# Shaping a minibinder against a DUF4136 protein

The starting design is a minibinder of 64 residues, folded into three helices and resting on a surface made mostly of β-strands. Its target is a DUF4136 domain-containing protein from Bacteroidota. The structures and binding effects described here, however believable, are computed rather than measured.

The target sequence: MKRKARGVLFILFLALTACQSTPSKKYISIPSLIQEQVADVDSSLYAITKYVFQGTDTLPSDTIYIPREAFKKAAAEFLSILDLSVPSNAKRFTEQNRYDPLLERVILTYTPIKPNEEDWQKQEVMVRPDPATGDKVTTILASKVQHNRDGLLQVELLWLFDRSFQVTQTTQAPGKEPLIITYKVIWNDHSS

The starting binder: MSEEIIKILRALYRIAIEIKERNEDGDEEILEKIKELAKALREKMSGDDKEAITIYQRLITLLN

Backbone model:
């Protein structure tokens, strides 16, 4: 009755607790994926280059070499993406899944249930399924809209895993033409 | 007109993202053709086509 009986009772309690677990929404944590990318760059020997584009210019107005220790700061907007793996955040968004058979990618799209109550309007994750190695995230796309006293700010975030990211910022002041600024950060892109 | 341009640009942007991600030999020719088409569409935009211009900028910077 002593230790052996208590051991059997403990196993029964663990089983009951496991059986009583309530399933919850489990969405992908984009900030965690970006933190892993930042860590990989931080431990690499990659040269990091930032290009700045004004308006619709096809040539950059500025080229900036980023020291490795500043890469996390350069990625800050991606690290600020709302973490949908947190249950209180997840319940405010819906998930839609689709498969693109031409590119062999699963695309997960997260949109707010109440768009007027959220800055983040879209978070999208592209996943390459691989039965041998497991699924791999290849692309993050996110968009944010904010209203402030200076007008409307729209931000589009694109991360190509292990290669580059870009951010497009559009500022629309009342009665003025929109200001568009795009920056692109590359550390591993064979085509550039 | 601008609605049709926006549809084409969104499709090109999606295709360009996926081609850049897969990063295969020969893709440079496809990406250059996408860039040429985007520039041709840019010439058809008016200054008031804010959404089209924004998508164009995202696409052209991705391709550059």
């Amino acid at each position: 009755m002593k230790r052996k009986a208590r051991g059997v009772l403990f196993i029964l309690f663990l089983a009951l607790t496991a059986c009583q677990s309530t399933p919850s929404k489990k969405y992908i944590s984009i900030p965690s994926l970006i933190q892993e990318q930042v860590a990989d760059v931080d431990s690499s020997l990659y040269a990091i280059t930032k290009y700045v584009f004004q308006g619709t210019d096809t040539l950059p107005s500025d080229t900036i070499y980023i020291p490795r220790e500043a890469f996390k700061k350069a990625a800050a907007e991606f690290l600020s993406i709302l973490d949908l793996s947190v249950p209180s955040n997840a319940k405010r968004f819906t998930e839609q899944n689709r498969y693109d058979p031409l590119l062999e990618r699963v695309i997960l799209t997260y949109t707010p249930i109440k768009p007027n109550e959220e800055d983040w309007q879209k978070q999208e994750v592209m996943v390459r399924p691989d039965p041998a190695t497991g699924d791999k995230v290849t692309t993050i796309l996110a968009s944010k809209v904010q209203h402030n006293r200076d007008g409307l700010l729209q931000v589009e975030l694109l991360w190509l895993f292990d290669r580059s990211f870009q951010v497009t910022q559009t500022t629309q002041a009342p009665g003025k033409e929109p200001l568009i600024i795009t920056y692109k950060v590359i550390w591993n892109d064979h085509s550039s | 007109m601008s609605e049709e341009i926006i549809k084409i640009l969104r499709a090109l942007y999606r295709i360009a993202i996926e081609i850049k991600e897969r990063n295969e030999d020969g893709d440079e020719e496809i990406l250059e053709k996408i860039k040429e088409l985007a520039k041709a569409l840019r010439e058809k935009m008016s200054g008031d086509d804010k959404e089209a211009i924004t998508i164009y900028q995202r696409l052209i910077t991705l391709l550059n």

Helix 1 lies across the target's Leu103, Met126 and Leu158, with charged residues close by. Helix 3 runs from the target's Gln172 toward Phe53 and Lys184, passing the loop around Gly55. Each round makes one or more substitutions in the parent, the best design so far, and is judged against it.

1. How should we classify arginine in place of Glu21: enhancing, neutral or detrimental? Detrimental to predicted binding. In the parent, this helix 1 glutamate forms salt bridges with the target's Arg105 and Arg128, while its backbone hydrogen-bonds to Arg163. The variant has no reliable pose, but a positive charge among these arginines would probably be repelled.

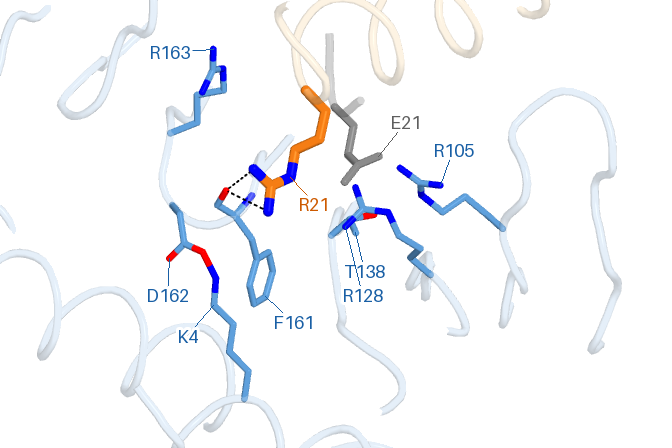
Arginine in place of Glu21 near Arg105, Arg128 and Arg163, with the old side chain gray, the new one orange and target residues blue. These views use one predicted model apiece and draw its polar contacts as dashes; the text goes by what most predictions agree on, which may be fewer bonds.

2. Would I regret ordering lysine in place of Glu21? Probably, since predicted binding gets much worse. Again the binder cannot be placed with confidence. Lysine is slimmer than arginine but reverses the charge just the same, which suggests that charge is the shared problem.

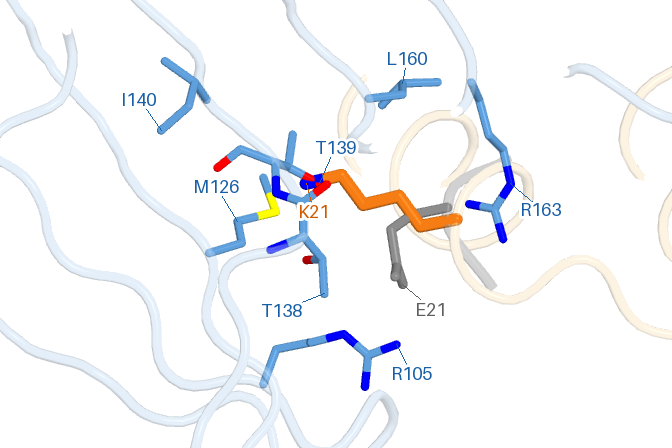
Lysine in place of Glu21, laid onto the parent's pose near the target's Arg105, Thr138 and Arg163.

3. Is lysine in place of Thr54 harmful or helpful to the complex? Neither, by prediction. This helix 3 threonine only grazes the target's Thr170 and Ile180, whereas lysine rests on Thr170 and hydrogen-bonds to Gln154. Other contacts shift a little, with no net benefit, and the parent keeps threonine.

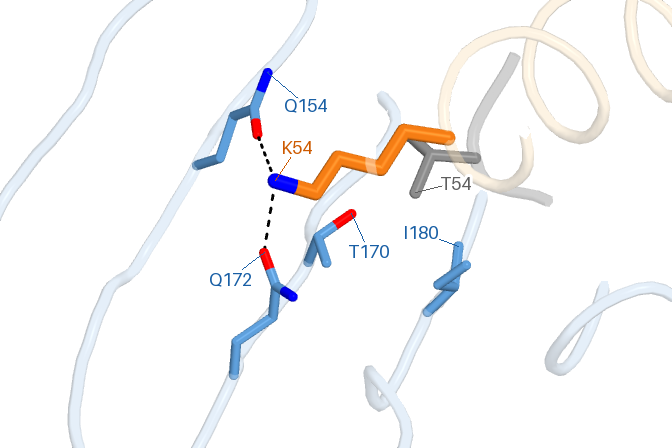
Lysine in place of Thr54, with the target's Gln154, Thr170 and Ile180.

4. Will the target be held less tightly with tyrosine in place of Ile17, tryptophan in place of Glu18 and asparagine in place of Ile53? Yes, far less tightly in the prediction. In the parent, Ile17 sits against the target's Met126 and Leu158, Glu18 meets Leu103, and Ile53 is marginal to the interface. Two bulky rings might crowd helix 1, but with an uncertain pose and three changes at once, none can be singled out.

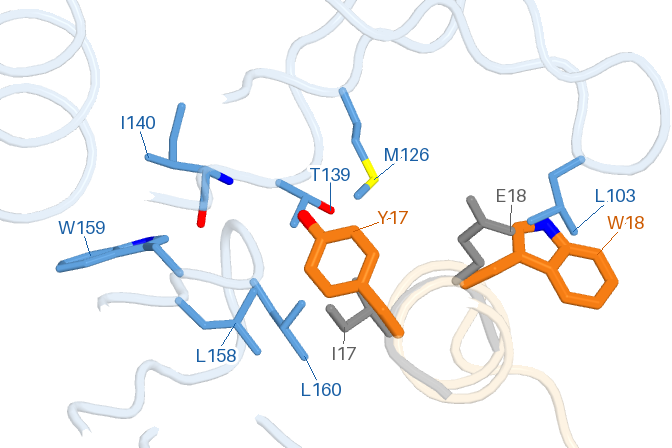
Tyrosine in place of Ile17 and tryptophan in place of Glu18, laid onto the parent's pose near the target's Leu103, Met126 and Leu158.

5. Before asparagine in place of Gln57 goes on the order sheet, does it hurt? Yes, predicted binding suffers badly. From helix 3, glutamine hydrogen-bonds to the backbone of the target's Gly55 and nestles against Thr56 and Ile180. No dependable pose emerges for asparagine, whose amide, one carbon closer in, may fall short of the loop.

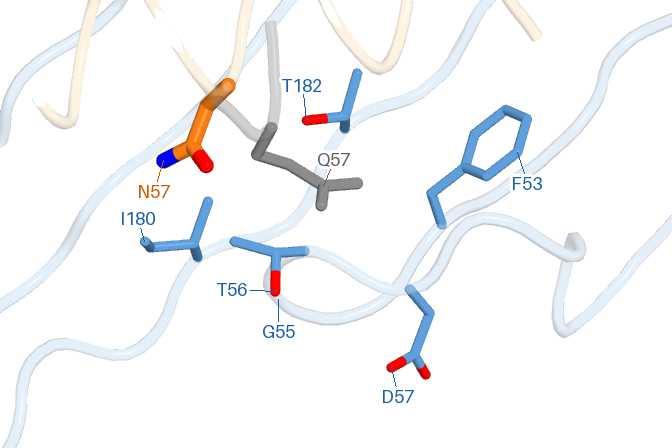
Asparagine in place of Gln57, with the target's Gly55, Thr56 and Ile180.

6. Is arginine in place of Gln57 enhancing, neutral or detrimental? The prediction is detrimental, and the pose is again uncertain. Arginine has ample reach, but ends in a larger, charged group. Together with asparagine, it suggests that this spot suits a neutral amide at glutamine's length.

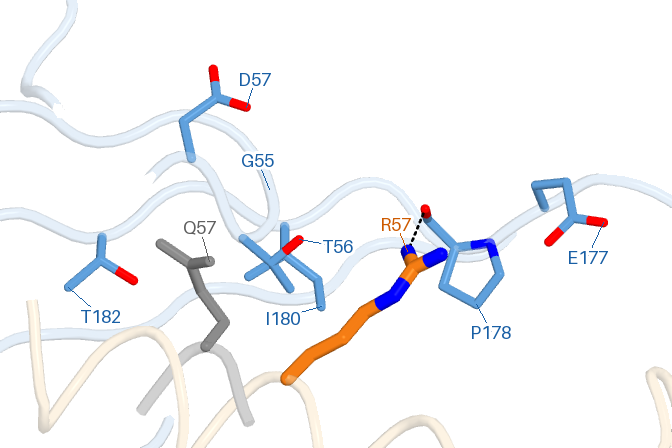
Arginine in place of Gln57, with the target's Gly55, Thr56, Asp57 and Ile180.

7. Is valine in place of Ile60 an order I'd regret? Not really, as modelled binding is about the same. Both side chains lean from helix 3 onto the target's Thr58, so isoleucine's extra carbon seems to matter little. The parent is unchanged.

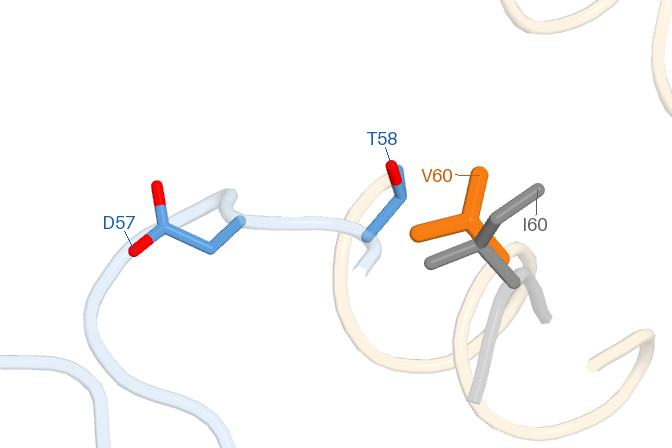
Valine in place of Ile60, beside the target's Asp57 and Thr58.

8. Does valine in place of Thr61 harm or help the complex? It helps greatly in the prediction. Near the end of helix 3, threonine touches the target's Phe53 and Thr182, and its backbone hydrogen-bonds to Lys184. Valine keeps all this and adds packing against Gln166 and Lys184. It has nearly the same shape, with a methyl for the hydroxyl, so the likely gain comes from burying a nonpolar group beside the target's aromatic ring. This becomes the parent.

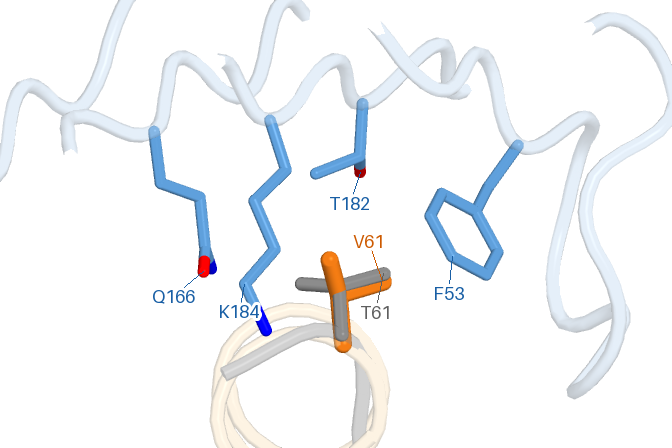
Valine in place of Thr61, among the target's Phe53, Gln166, Thr182 and Lys184.

9. Will the grip loosen with phenylalanine in place of Tyr13? No, it is predicted to tighten. The helix 1 tyrosine makes only glancing contact with the target's Leu141, Leu158 and Gln166, while phenylalanine settles onto both leucines. Shedding the hydroxyl probably lets the ring fit this greasy patch better, though contacts also rearrange around the start of helix 3. Phe13 is carried forward.

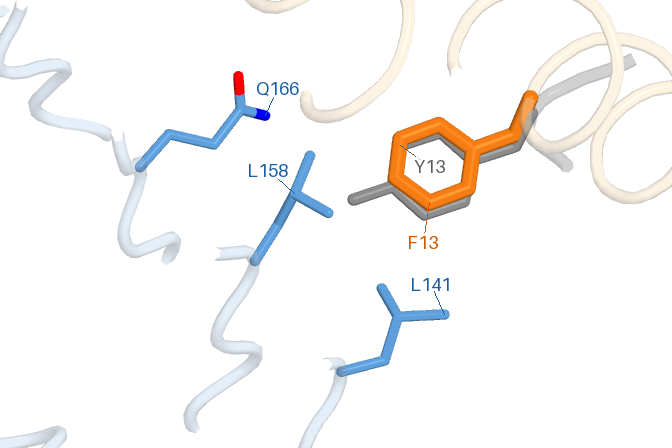
Phenylalanine in place of Tyr13, with the target's Leu141, Leu158 and Gln166.

10. Before I order leucine in place of Arg58, will binding suffer? Yes, severely, according to the prediction. This helix 3 arginine lies on the target's Thr168 and forms a salt bridge with Glu156. Leucine still packs there but cannot pair with the charge. The binder's Arg10 takes up a bridge to Glu156, yet also comes near the target's positive Lys122 and seems a poor replacement.

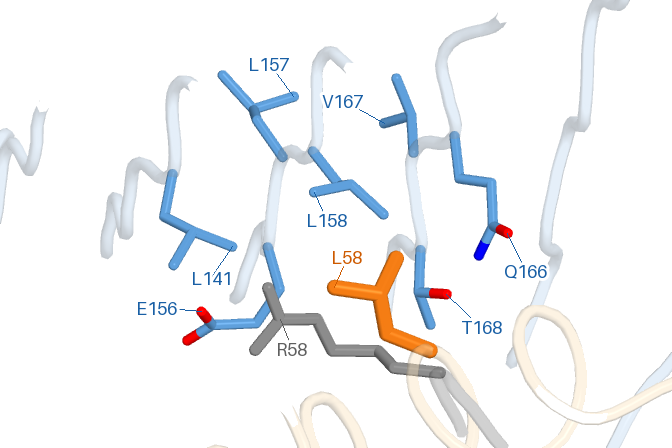
Leucine in place of Arg58, with the target's Glu156, Gln166 and Thr168.

11. How would we classify tyrosine in place of Arg14, valine in place of Glu18 and arginine in place of Lys50? Enhancing, as computed. On helix 1, Arg14 pairs with the target's Glu124 but sits near the positive Arg98 and Lys122. Tyrosine avoids that repulsion, hydrogen-bonds to Lys122 and Glu124, and reaches Leu141. Val18 trades a salt bridge with the target's Arg105 for packing on it and Leu103. On helix 3, Arg50 keeps lysine's hydrogen bond to the target's Gln154 and adds contact with Leu152. All three enter the parent, and the credit belongs to the set.

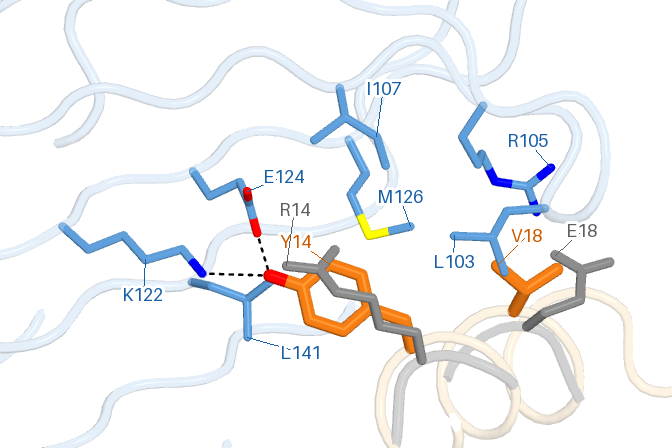
Tyrosine in place of Arg14 and valine in place of Glu18, with the target's Leu103, Arg105, Lys122 and Glu124.

12. Would I be sorry to have ordered histidine in place of Arg50? Not really, since predicted binding hardly moves. Arginine spans the target's Leu152, Gln154, Thr170, Gln172 and Pro178, while the shorter histidine retains only Pro178. Those extra contacts apparently contribute little, although Arg50 stays in the parent.

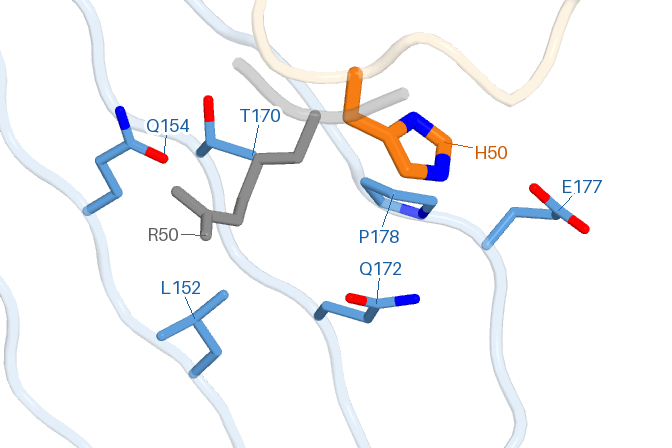
Histidine in place of Arg50, with the target's Leu152, Gln154, Gln172 and Pro178.

13. Is aspartate in place of Lys20 harmful or helpful? It is predicted to be roughly neutral. Lysine, late in helix 1, lies near the target's like-charged Lys184 and hydrogen-bonds through its backbone to Arg163. Aspartate makes a salt bridge with Arg163 and a hydrogen bond to His190. The binder's Tyr14 and Ile17 lose touch with the target's Leu141, perhaps offsetting this, and lysine remains.

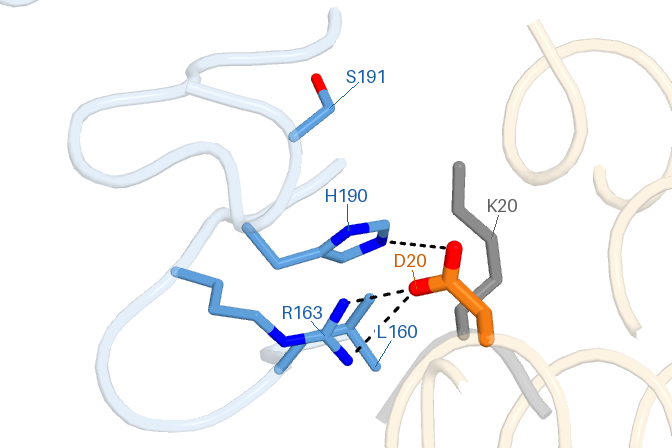
Aspartate in place of Lys20, near the target's Arg163 and His190.

14. Will the target be bound less tightly with isoleucine in place of Leu62? No, about equally tightly in the model. At the end of helix 3, the leucine's backbone hydrogen-bonds to the target's Gln166 and Lys184. Isoleucine gives up those bonds and packs against Leu158, apparently an even trade. The parent keeps leucine.

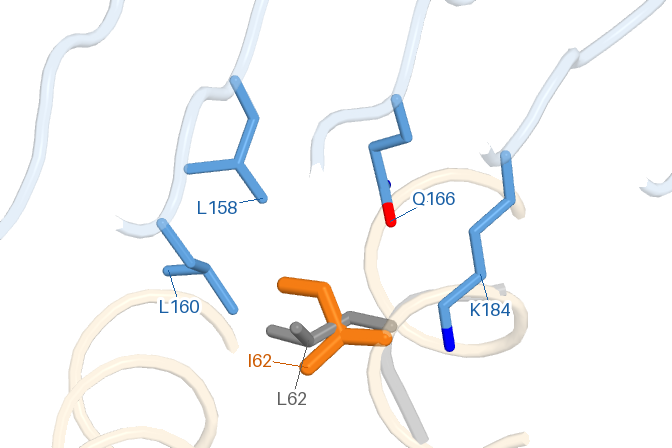
Isoleucine in place of Leu62, with the target's Leu158, Gln166 and Lys184.

15. Before ordering valine in place of Phe13, phenylalanine in place of Tyr14 and leucine in place of Ile17, should I expect harm? Yes, predicted binding suffers. Val13 scarcely reaches the target's Leu141 and Leu158, and Leu17 loses Leu141. Phe14 finds the target's Ile107 and Met126 but cannot hydrogen-bond to Lys122 or Glu124. Thinner cover over the leucines is a plausible cause, though these substitutions cannot be separated.

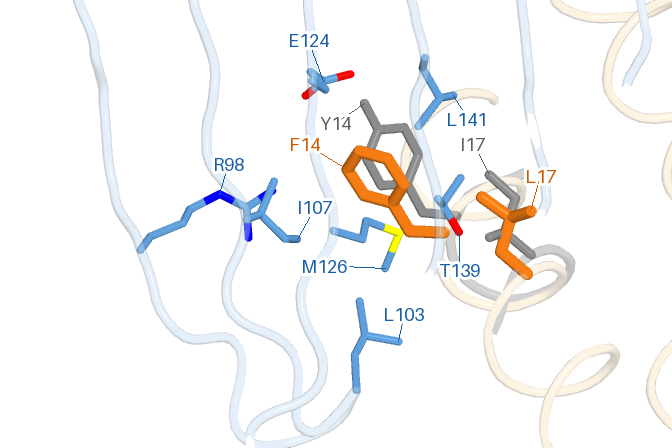
Phenylalanine in place of Tyr14 and leucine in place of Ile17, with the target's Ile107, Glu124, Met126 and Leu141.

16. Are arginine in place of Tyr14, isoleucine in place of Val18 and leucine in place of Lys39 enhancing, neutral or detrimental together? Neutral, by prediction. Arg14 regains its bridge to the target's Glu124, along with its positive neighbors. Ile18 covers the target's Leu103 and Arg105 as valine does, and position 39, on helix 2, stays at the fringe. The parent stands, but tyrosine does not look essential at position 14.

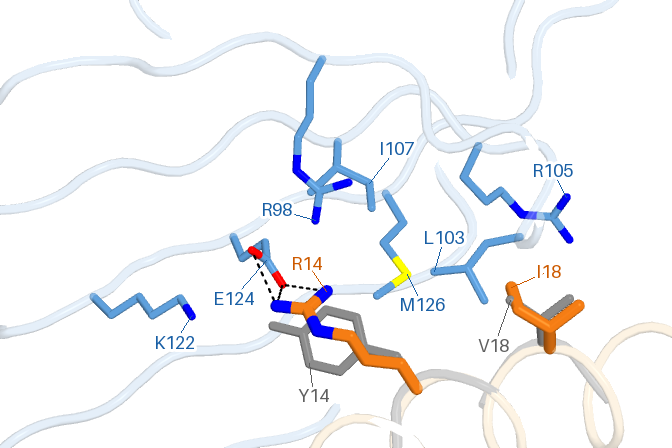
Arginine in place of Tyr14 and isoleucine in place of Val18, with the target's Arg98, Leu103, Arg105, Lys122 and Glu124.

17. Is aspartate in place of Glu21 something I'd regret ordering? Not really, as expected binding is essentially unchanged. Aspartate keeps the salt bridge to the target's Arg105 and adds one to Arg128, while losing the backbone bond to Arg163. Set beside rounds 1 and 2, this suggests that negative charge matters more here than length. Glutamate stays.

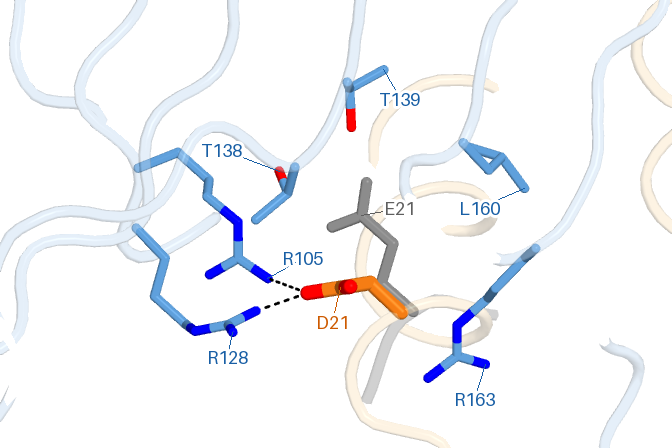
Aspartate in place of Glu21, with the target's Arg105, Arg128 and Arg163.

The best design overall is the parent from round 11, carrying Phe13, Tyr14, Val18, Arg50 and Val61. It is predicted to bind far better than the starting design, and its interface is modelled with confidence.

Its sequence: MSEEIIKILRALFYIAIVIKERNEDGDEEILEKIKELAKALREKMSGDDREAITIYQRLIVLLN

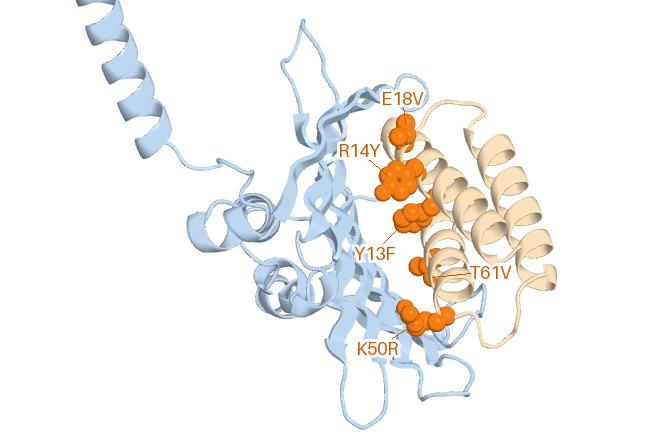
The whole final complex, with the target pale blue, the binder pale orange and side chains that differ from the start as orange spheres.

So what does this target want? The predictions favor close-fitting nonpolar side chains at two places: valine at binder position 61, against the target's Phe53, and phenylalanine at 13, alongside Ile17, over the target's Leu141 and Leu158. Around these they favor an acid at 21 facing the target's Arg105, glutamine at 57 for its Gly55 backbone, and arginine at 58 for its Glu156.

Tyr14, Val18 and Arg50 are favored as a group, though each has a tolerated alternative, and positions 20, 54, 60 and 62 also allow some freedom. The predictions argue against positive charge at 21, a shorter or positively charged side chain at 57, and a nonpolar one at 58. They also favor leaving hydroxyls off positions 13 and 61 and, more tentatively, avoiding large rings at 17 and 18 together.